Working through nanobody replacements against a sigma 54-interacting regulator

An arginine stands out on one helical face of this target, a positive charge among leucines and glutamines, with a tyrosine one turn along. The target is a sigma 54-interacting transcriptional regulator from Enterobacteriaceae, possibly just one domain of it, and the binder is a nanobody. Nothing here was measured: all structures and outcomes are computed predictions.

The target sequence: LNVLISGETGTGKELVAKAIHEASPRAVNPLVYLNCAALPESVAESELFGHVKGAVTGAISNRSGKFEMADNGTLFLDEIGELSLALQAKLLRVLQYGDIQRVGDDRSLRVDVRVLAAT

The starting nanobody: QVQLQESGGGLVQAGGSLRLSCKASGITSSPSFATWYRQAPGKERELVALISTILPPRTVDSVKGRFTISRDNVQNTVYLEMNNLKPEDTAVYYCNAFFRSVRGEYWGQGTQVTVSS

Backbone model:
């Protein structure tokens, strides 16, 4: 179940997201944050989905992304409209299938993540 | 079986307009999201527009203000309205849609759009 939170910047959307998470069946599991507006697209993709060594500039090791960190929990994506159209499409597929791929890796990882999105 | 069929392509003069349709058959539910892609000769397929149940409709910057994606859930059809067409818009246009009711993603076969100068 995915939720869109609307409001102006600085209106406590993070607090609303926390309250939603804490009232949910996933309350004992992680609540992970990402502000989509703070990062360029290539960094945002790696933050969301992780990467394998060498997949992006400066990738000296494999790294798990926010979706993996939020597995069985909740992922709050603030400023989701700032993602590129391509990344929005990739995100929508992840929401529908429950599978992710790290940047640079062909293998799929299964995740079970509730997504809260804000604009 | 679920199928997507694009229509509405053709040859048009620069500055002209076309409306592409992507009709879903074999299913009564509406897609949770749909996209239009295009592929010009010798180029990679590129995303053009996206519509979904949870995000606002949006187009890639190169067609912003000229293209509009929309849908008609009664007709189970996704549209791409293309205005002020330019020769660089020449491509095969593909629709893609995901249907939650069958957890399936489908692609159309494509419709050719050719814009002459």
């Amino acid at each position: 179940l995915n939720v869109l939170i609307s409001g102006e910047t600085g209106t406590g959307k993070e607090l609303v997201a926390k309250a939603i998470h804490e009232a949910s069946p996933r309350a004992v599991n992680p609540l992970v944050y990402l502000n989509c507006a703070a990062l360029p697209e290539s960094v945002a993709e790696s933050e969301l989905f992780g990467h394998v060594k060498g997949a992006v500039t400066g990738a000296i090791s494999n790294r798990s992304g926010k979706f993996e960190m939020a597995d069985n929990g909740t992922l709050f994506l603030d400023e989701i409209g700032e993602l590129s159209l391509a990344l929005q499409a990739k995100l929508l597929r992840v929401l529908q299938y429950g599978d992710i791929q790290r940047v640079g890796d062909d293998r799929s990882l299964r995740v079970d993540v509730r997504v809260l999105a804000a604009t | 079986q679920v199928q997507l069929q694009e229509s509405g392509g053709g040859l048009v003069q620069a500055g002209g307009s076309l409306r592409l349709s992507c009709k879903a058959s074999g299913i009564t539910s509406s897609p949770s999201f749909a996209t239009w892609y295009r592929q010009a000769p010798g180029k990679e397929r590129e995303l053009v527009a996206l519509i979904s149940t949870i995000l606002p409709p949006r187009t890639v910057d190169s067609v912003k203000g000229r293209f509009t994606i929309s849908r008609d859930n009664v007709q189970n059809t996704v549209y791409l309205e293309m205005n002020n067409l330019k020769p660089e818009d020449t491509a095969v246009y593909y629709c893609n849609a995901f249907f939650r009711s069958v957890r399936g993603e489908y692609w159309g076969q494509g419709t050719q759009v050719t814009v002459s100068s």

Numbering is sequential along each chain, with no antibody scheme. That arginine is the target's Arg93, which initially forms a salt bridge with the binder's Glu105 and hydrogen bonds with its Tyr37 and Asn96. The binder's CDR2 lies against target Leu85, Gln88 and Leu92, while CDR1 and CDR3 reach target Gln96. All replacements are in the binder.

The predicted outcome for S32G+F33I+S52L, compared with the starting design, is a large loss. In CDR1, Ser32 donates or accepts a hydrogen bond with target Gln96, and Phe33 rests on target Leu92, Arg93 and Gln96. CDR2's Ser52 also meets Leu92. The variant has no reliable placement, so losing a hydroxyl, removing a ring and crowding Leu92 all remain possible causes.

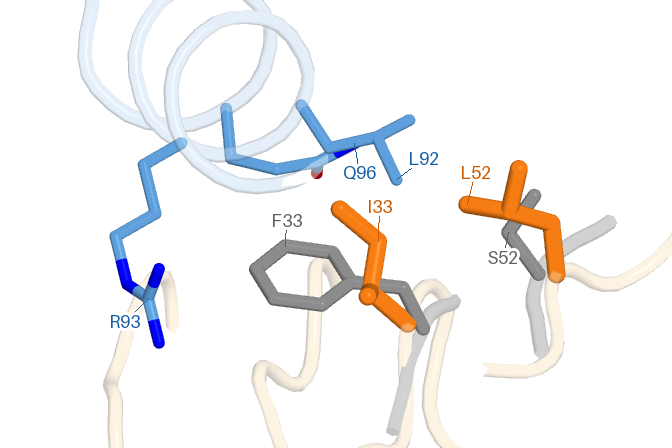
F33I and S52L laid onto the earlier pose near target Leu92, Arg93 and Gln96, with old side chains gray, new ones orange and target residues blue. Each close-up shows one of several predicted models, with close polar atoms joined by dashes; a bond that most other predictions lack is treated as absent in the text.

L55A+R58H+F98K is worth a look because it is predicted to impair binding severely. Leu55 covers target Ile80, Gln88 and Leu92, Arg58 hydrogen bonds to the target backbone at Gly81 and Leu83, and CDR3's Phe98 lies on target Gln96 and Tyr97. No dependable complex emerges, perhaps because hydrophobic cover is stripped from two loops at once.

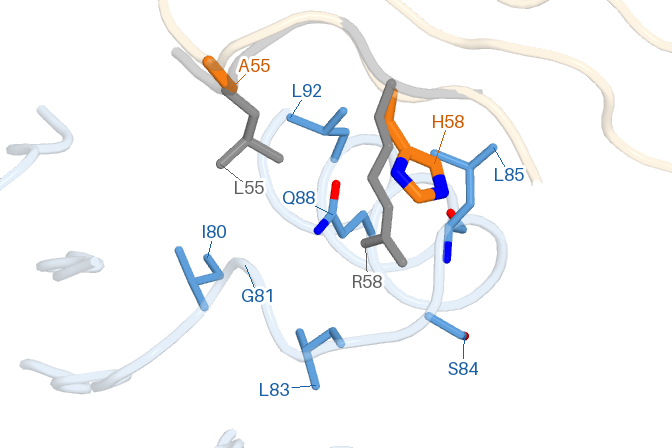
R58H and L55A laid onto the earlier pose near target Ile80, Gly81, Leu83, Gln88 and Leu92.

Swap in T35W+N96S+R100T and the nanobody is expected to bind far more weakly. Binder Thr35 only grazes target Arg93, binder Asn96 hydrogen bonds to it, and Arg100 brushes target Gln96. Tryptophan may be too bulky beside the arginine, but the variant's position is too uncertain to tell.

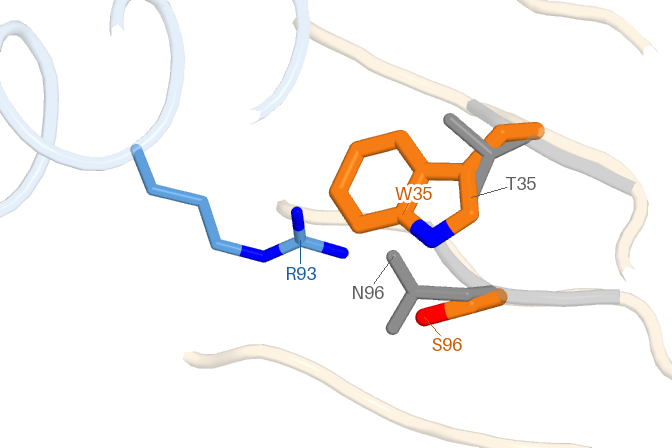
T35W and N96S laid onto the earlier pose beside target Arg93.

Should the binder carry R58G+N96S, its predicted affinity rises. Gly58 gives up the arginine's backbone hydrogen bonds and hardly reaches target Leu85. Ser96 makes no lasting contact, and Ser32 loses its bond to target Gln96. These losses don't explain the gain, though they suggest those bonds are dispensable. Both replacements carry forward into the best design so far.

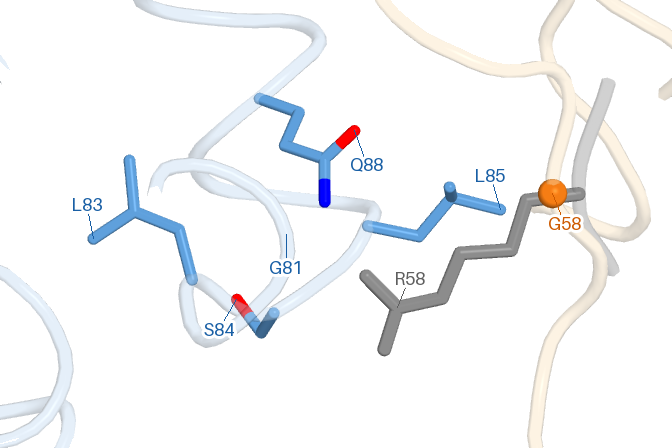
R58G near target Gly81, Leu83, Leu85 and Gln88.

The computed effect of S32D+S52T+P56H is to destabilize the complex greatly. Beforehand, Ser32 skims target Gln96, Ser52 sits on target Leu92 and CDR2's Pro56 leans on target Thr119. The variant adds a charge, a branch and a flexible-backbone histidine, and no convincing pose remains to show which matters.

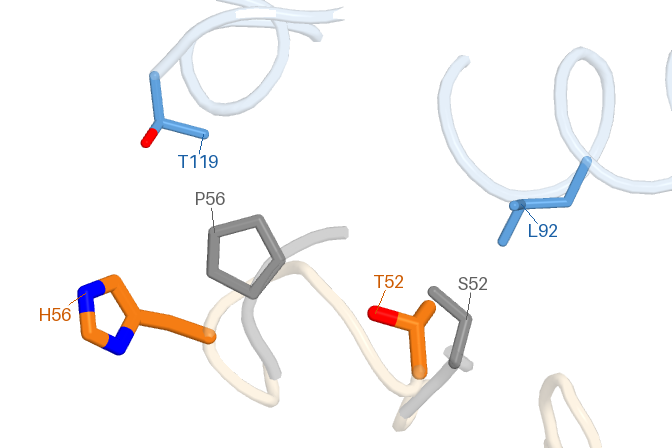
S52T and P56H with target Leu92 and Thr119.

Against the target, the S52V variant is predicted to perform far worse than the best design so far. Valine might seem a natural partner for target Leu92, yet this replacement alone leaves the binder without a trustworthy pose. The earlier leucine and threonine variants fared similarly, so the likely reading is that there is little room here for anything larger than serine.

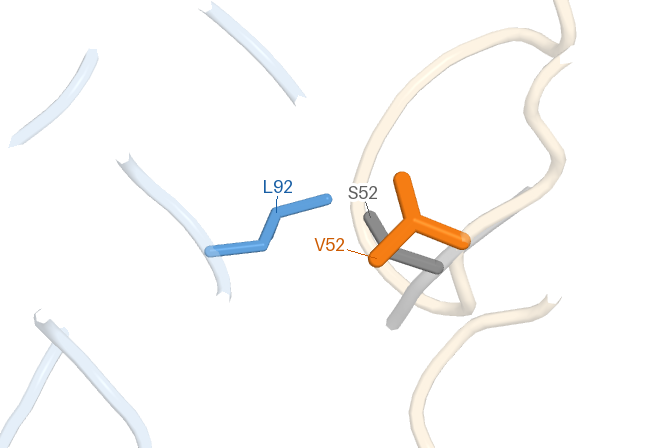
S52V beside target Leu92.

For I54F, the modelled binding outcome is a gain. Ile54 in CDR2 touches only target Leu92. Phenylalanine keeps that contact and extends to Leu95 on the helix, Asn2, and the strand residues Val3, Leu4, Val115 and Ala117. Binder Pro56 also settles against target Leu4. The long, flat ring apparently fills a largely hydrophobic space between helix and sheet, and I54F joins the best design so far.

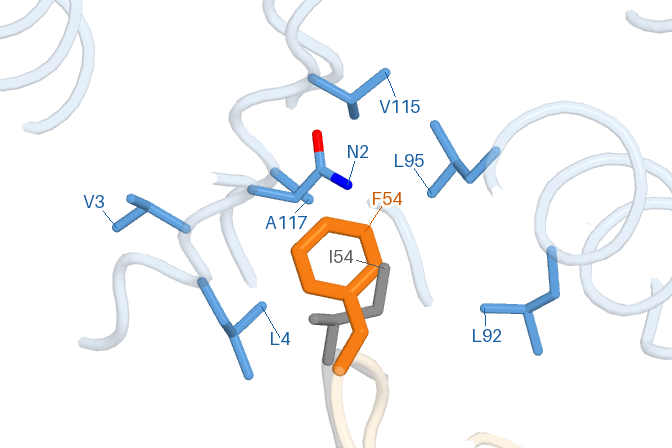
I54F among target Asn2, Val3, Leu4, Leu92, Leu95, Val115 and Ala117.

F54L+G104Y deserves a look because it lowers predicted binding. Leu54 retains target Asn2, Val3 and Leu92 but misses Leu4, Leu95, Val115 and Ala117, and Pro56 slips off Leu4. In CDR3, Tyr104 only brushes target Tyr97, as glycine does, while Arg103 gains a hydrogen bond to the backbone of target Gln96. The shorter reach at position 54 is the likelier cause.

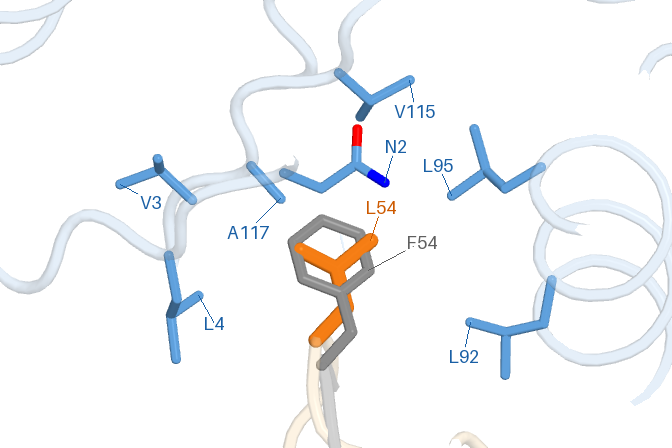
F54L with target Val3, Leu4, Leu92, Leu95, Val115 and Ala117.

Put in S32R+F54Y+T59A and the model gives a weaker binder. Arg32 now lies against target Gln96, and position 59 remains at the fringe of target Leu85. Tyr54, however, keeps only target Leu92, and Pro56 again leaves target Leu4. A hydroxyl is costly to bury without a partner, which could keep this ring out of the hydrophobic space, though the replacement is not tested alone.

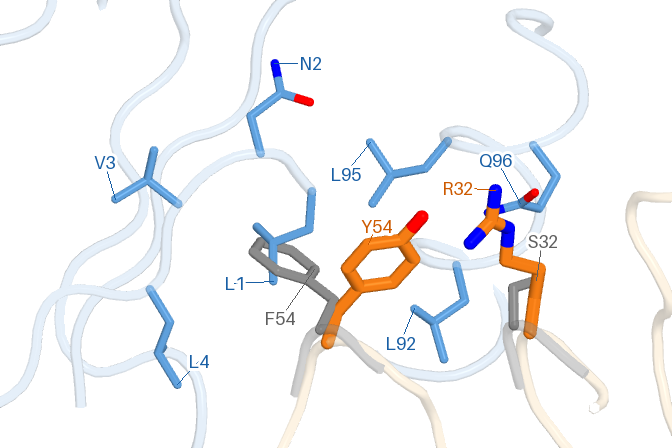
F54Y and S32R near target Asn2, Leu4, Leu92, Leu95 and Gln96.

With F33W+F54M+E105W, predicted affinity falls steeply. This enlarges the ring over target Leu92 and Arg93, trades the Phe54 ring for a flexible chain, and removes the acid that pairs with Arg93. Any of these could hurt, and the complex is too poorly defined to separate them.

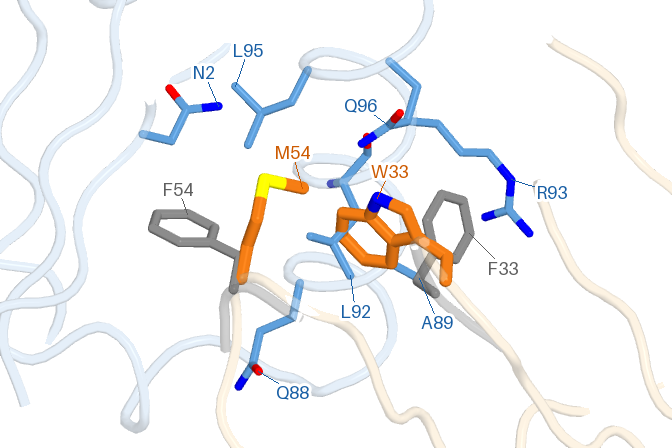
F54M and F33W laid onto the earlier pose near target Asn2, Leu92, Arg93, Leu95 and Gln96.

The modelled result of F33W alone is a less stable complex. Tryptophan touches the same target residues as phenylalanine: Leu92, Arg93 and Gln96. Meanwhile, framework Tyr37 loses its hydrogen bond to Arg93 and Pro56 loses target Leu4. The larger ring seems to nudge the binder out of place without reaching anything new.

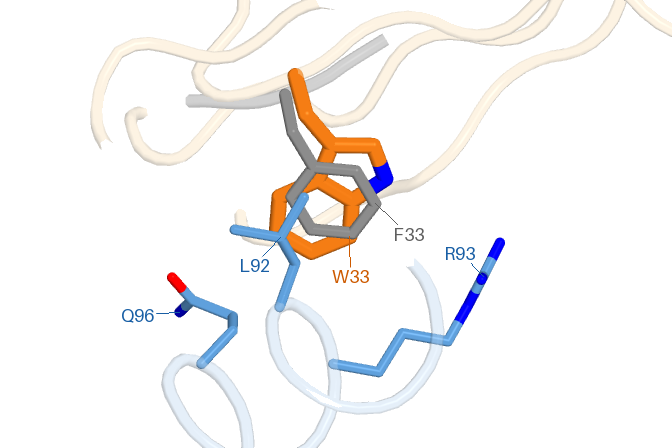
F33W against target Leu92, Arg93 and Gln96.

The L50N+F54Q+F98W variant does far worse in prediction than the best design so far. CDR2's Leu50 spans target Leu85, Gln88, Ala89 and Leu92, Phe54 reaches the target's sheet, and Phe98 covers target Gln96 and Tyr97. The variant finds no settled position. Polar amides at two mostly hydrophobic sites are plausible causes, although the tryptophan cannot be excluded.

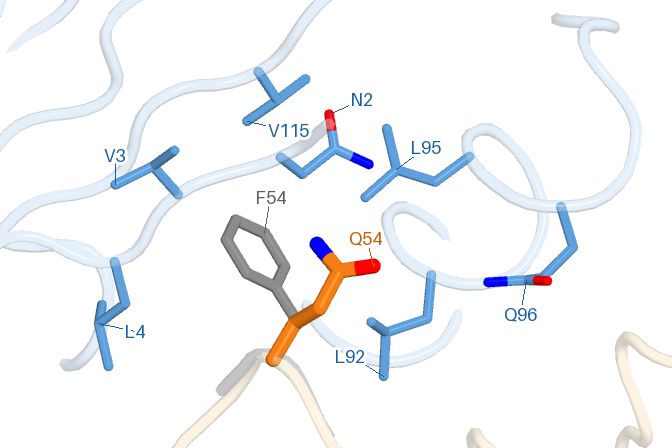
F54Q laid onto the earlier pose near target Val3, Leu4, Leu92, Leu95 and Val115.

For S32F+F98V+G104D, the predicted outcome against the best design so far is a gain. Where serine only skims target Gln96, Phe32 lies across Leu92, Leu95 and Gln96. Val98 keeps Gln96 but releases target Tyr97, and Asp104 stays peripheral. The binder's backbone now hydrogen bonds to Gln96 through Phe99 and Val102, and to Tyr97 through Arg103. Phe33 gives up Gln96, and Phe54 gives up target Ala117.

The new ring may bury more of the helix while the smaller valine lets CDR3 draw closer, but neither is tested alone. All three replacements pass into the best design so far.

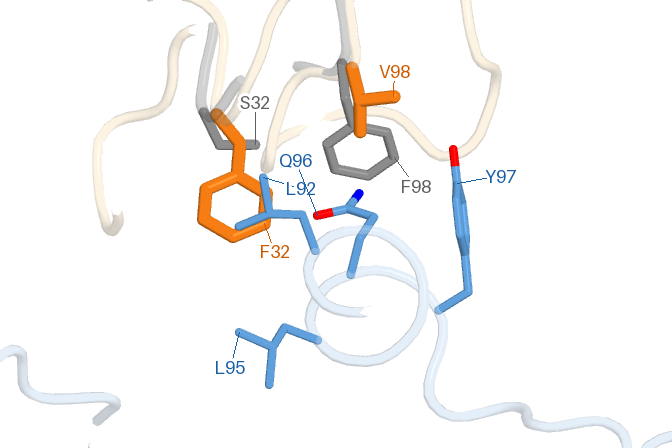
S32F and F98V with target Leu92, Leu95, Gln96 and Tyr97.

E105D is worth examining because it leaves predicted binding about where it is. The shorter acid keeps the salt bridge to target Arg93 and adds a hydrogen bond to target Tyr97. Phe54 regains target Ala117 and Arg103 bonds to the Tyr97 backbone, while framework Leu47 loses target Ala86. Either acid appears to serve, and Glu105 stays.

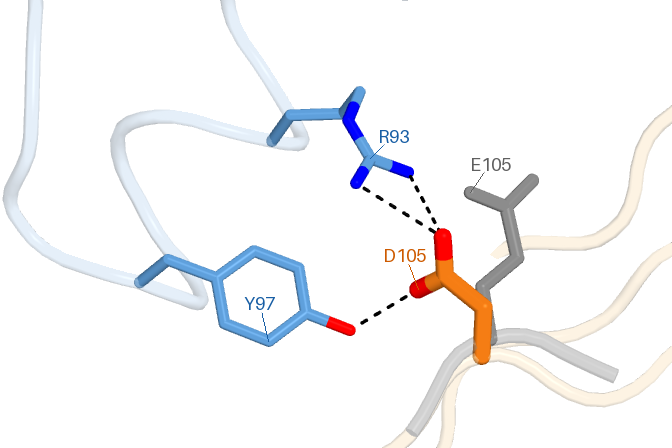
E105D with target Arg93 and Tyr97.

Swap in D104T and the nanobody is expected to bind much like the best design so far. Both side chains scarcely reach target Tyr97. This suggests that the charge at position 104 contributes little to the previous gain, and Asp104 is retained.

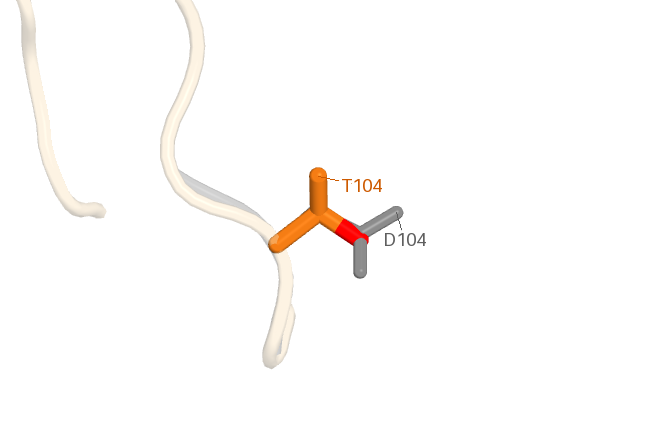
D104T, with no target residue close enough to be drawn.

Should the binder carry L55M+P56S+F99D, its computed affinity drops sharply. Met55 keeps target Gln88 and Leu92 and adds Ile80, and Asp99 preserves the backbone bond to target Gln96. But Ser56 loses proline's contact with target Leu4, Phe54 loses target Val115, and Val102 loses its bond to Gln96. Removing a rigid proline may loosen CDR2, though the other replacements could contribute.

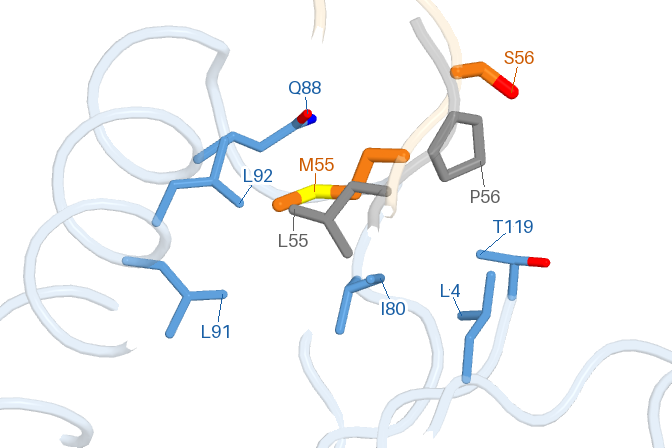
L55M and P56S near target Leu4, Ile80, Gln88, Leu92 and Thr119.

The predicted effect of F54L alone is to destabilize the complex. Leucine again holds target Asn2, Val3 and Leu92 while losing Leu4, Leu95 and Val115, and Pro56 picks up target Thr119. This isolates position 54 and suggests that being hydrophobic is not enough without the ring's reach.

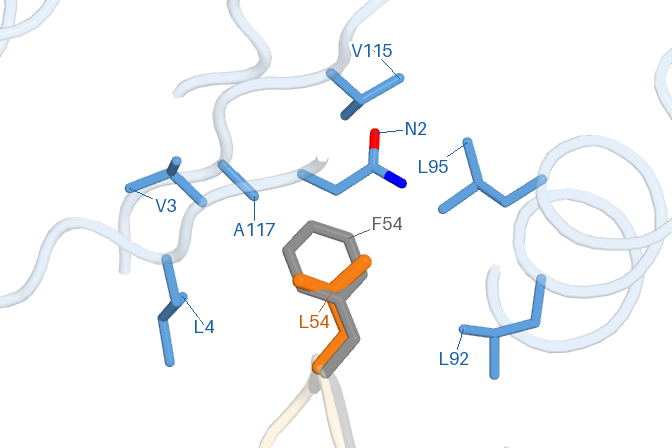
F54L with target Asn2, Val3, Leu4, Leu92, Leu95 and Val115.

The best design overall carries S32F+I54F+R58G+N96S+F98V+G104D. It has a confidently modelled interface and is predicted to bind far better than the starting nanobody.

Its sequence: QVQLQESGGGLVQAGGSLRLSCKASGITSSPFFATWYRQAPGKERELVALISTFLPPGTVDSVKGRFTISRDNVQNTVYLEMNNLKPEDTAVYYCSAVFRSVRDEYWGQGTQVTVSS

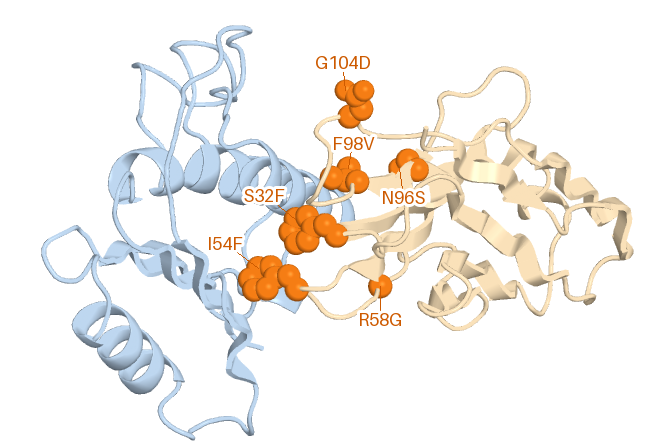
The final complex, with the target pale blue, the binder pale orange and side chains that differ from the start as orange spheres.

The predictions favor a binder that surrounds target Leu92 with hydrophobic side chains and reaches past it to Leu95 and the sheet. Phenylalanine at binder position 54 has the clearest support, with phenylalanine preferred to tryptophan at 33 and a small serine at 52. Phe32, Leu50, Leu55 and Pro56 complete that surface, although none is tested alone. On the polar side, the favored design offers CDR3 hydrogen bonds to target Gln96 and Tyr97, with a valine at 98 and an acid at 105 for target Arg93. Position 104 accepts aspartate or threonine, and the original hydrogen bonds from 58 and 96 appear unnecessary. The predictions argue against extra bulk at 33 or 52, against shortening 54 to leucine and, less certainly, against polar side chains at 50 or 54.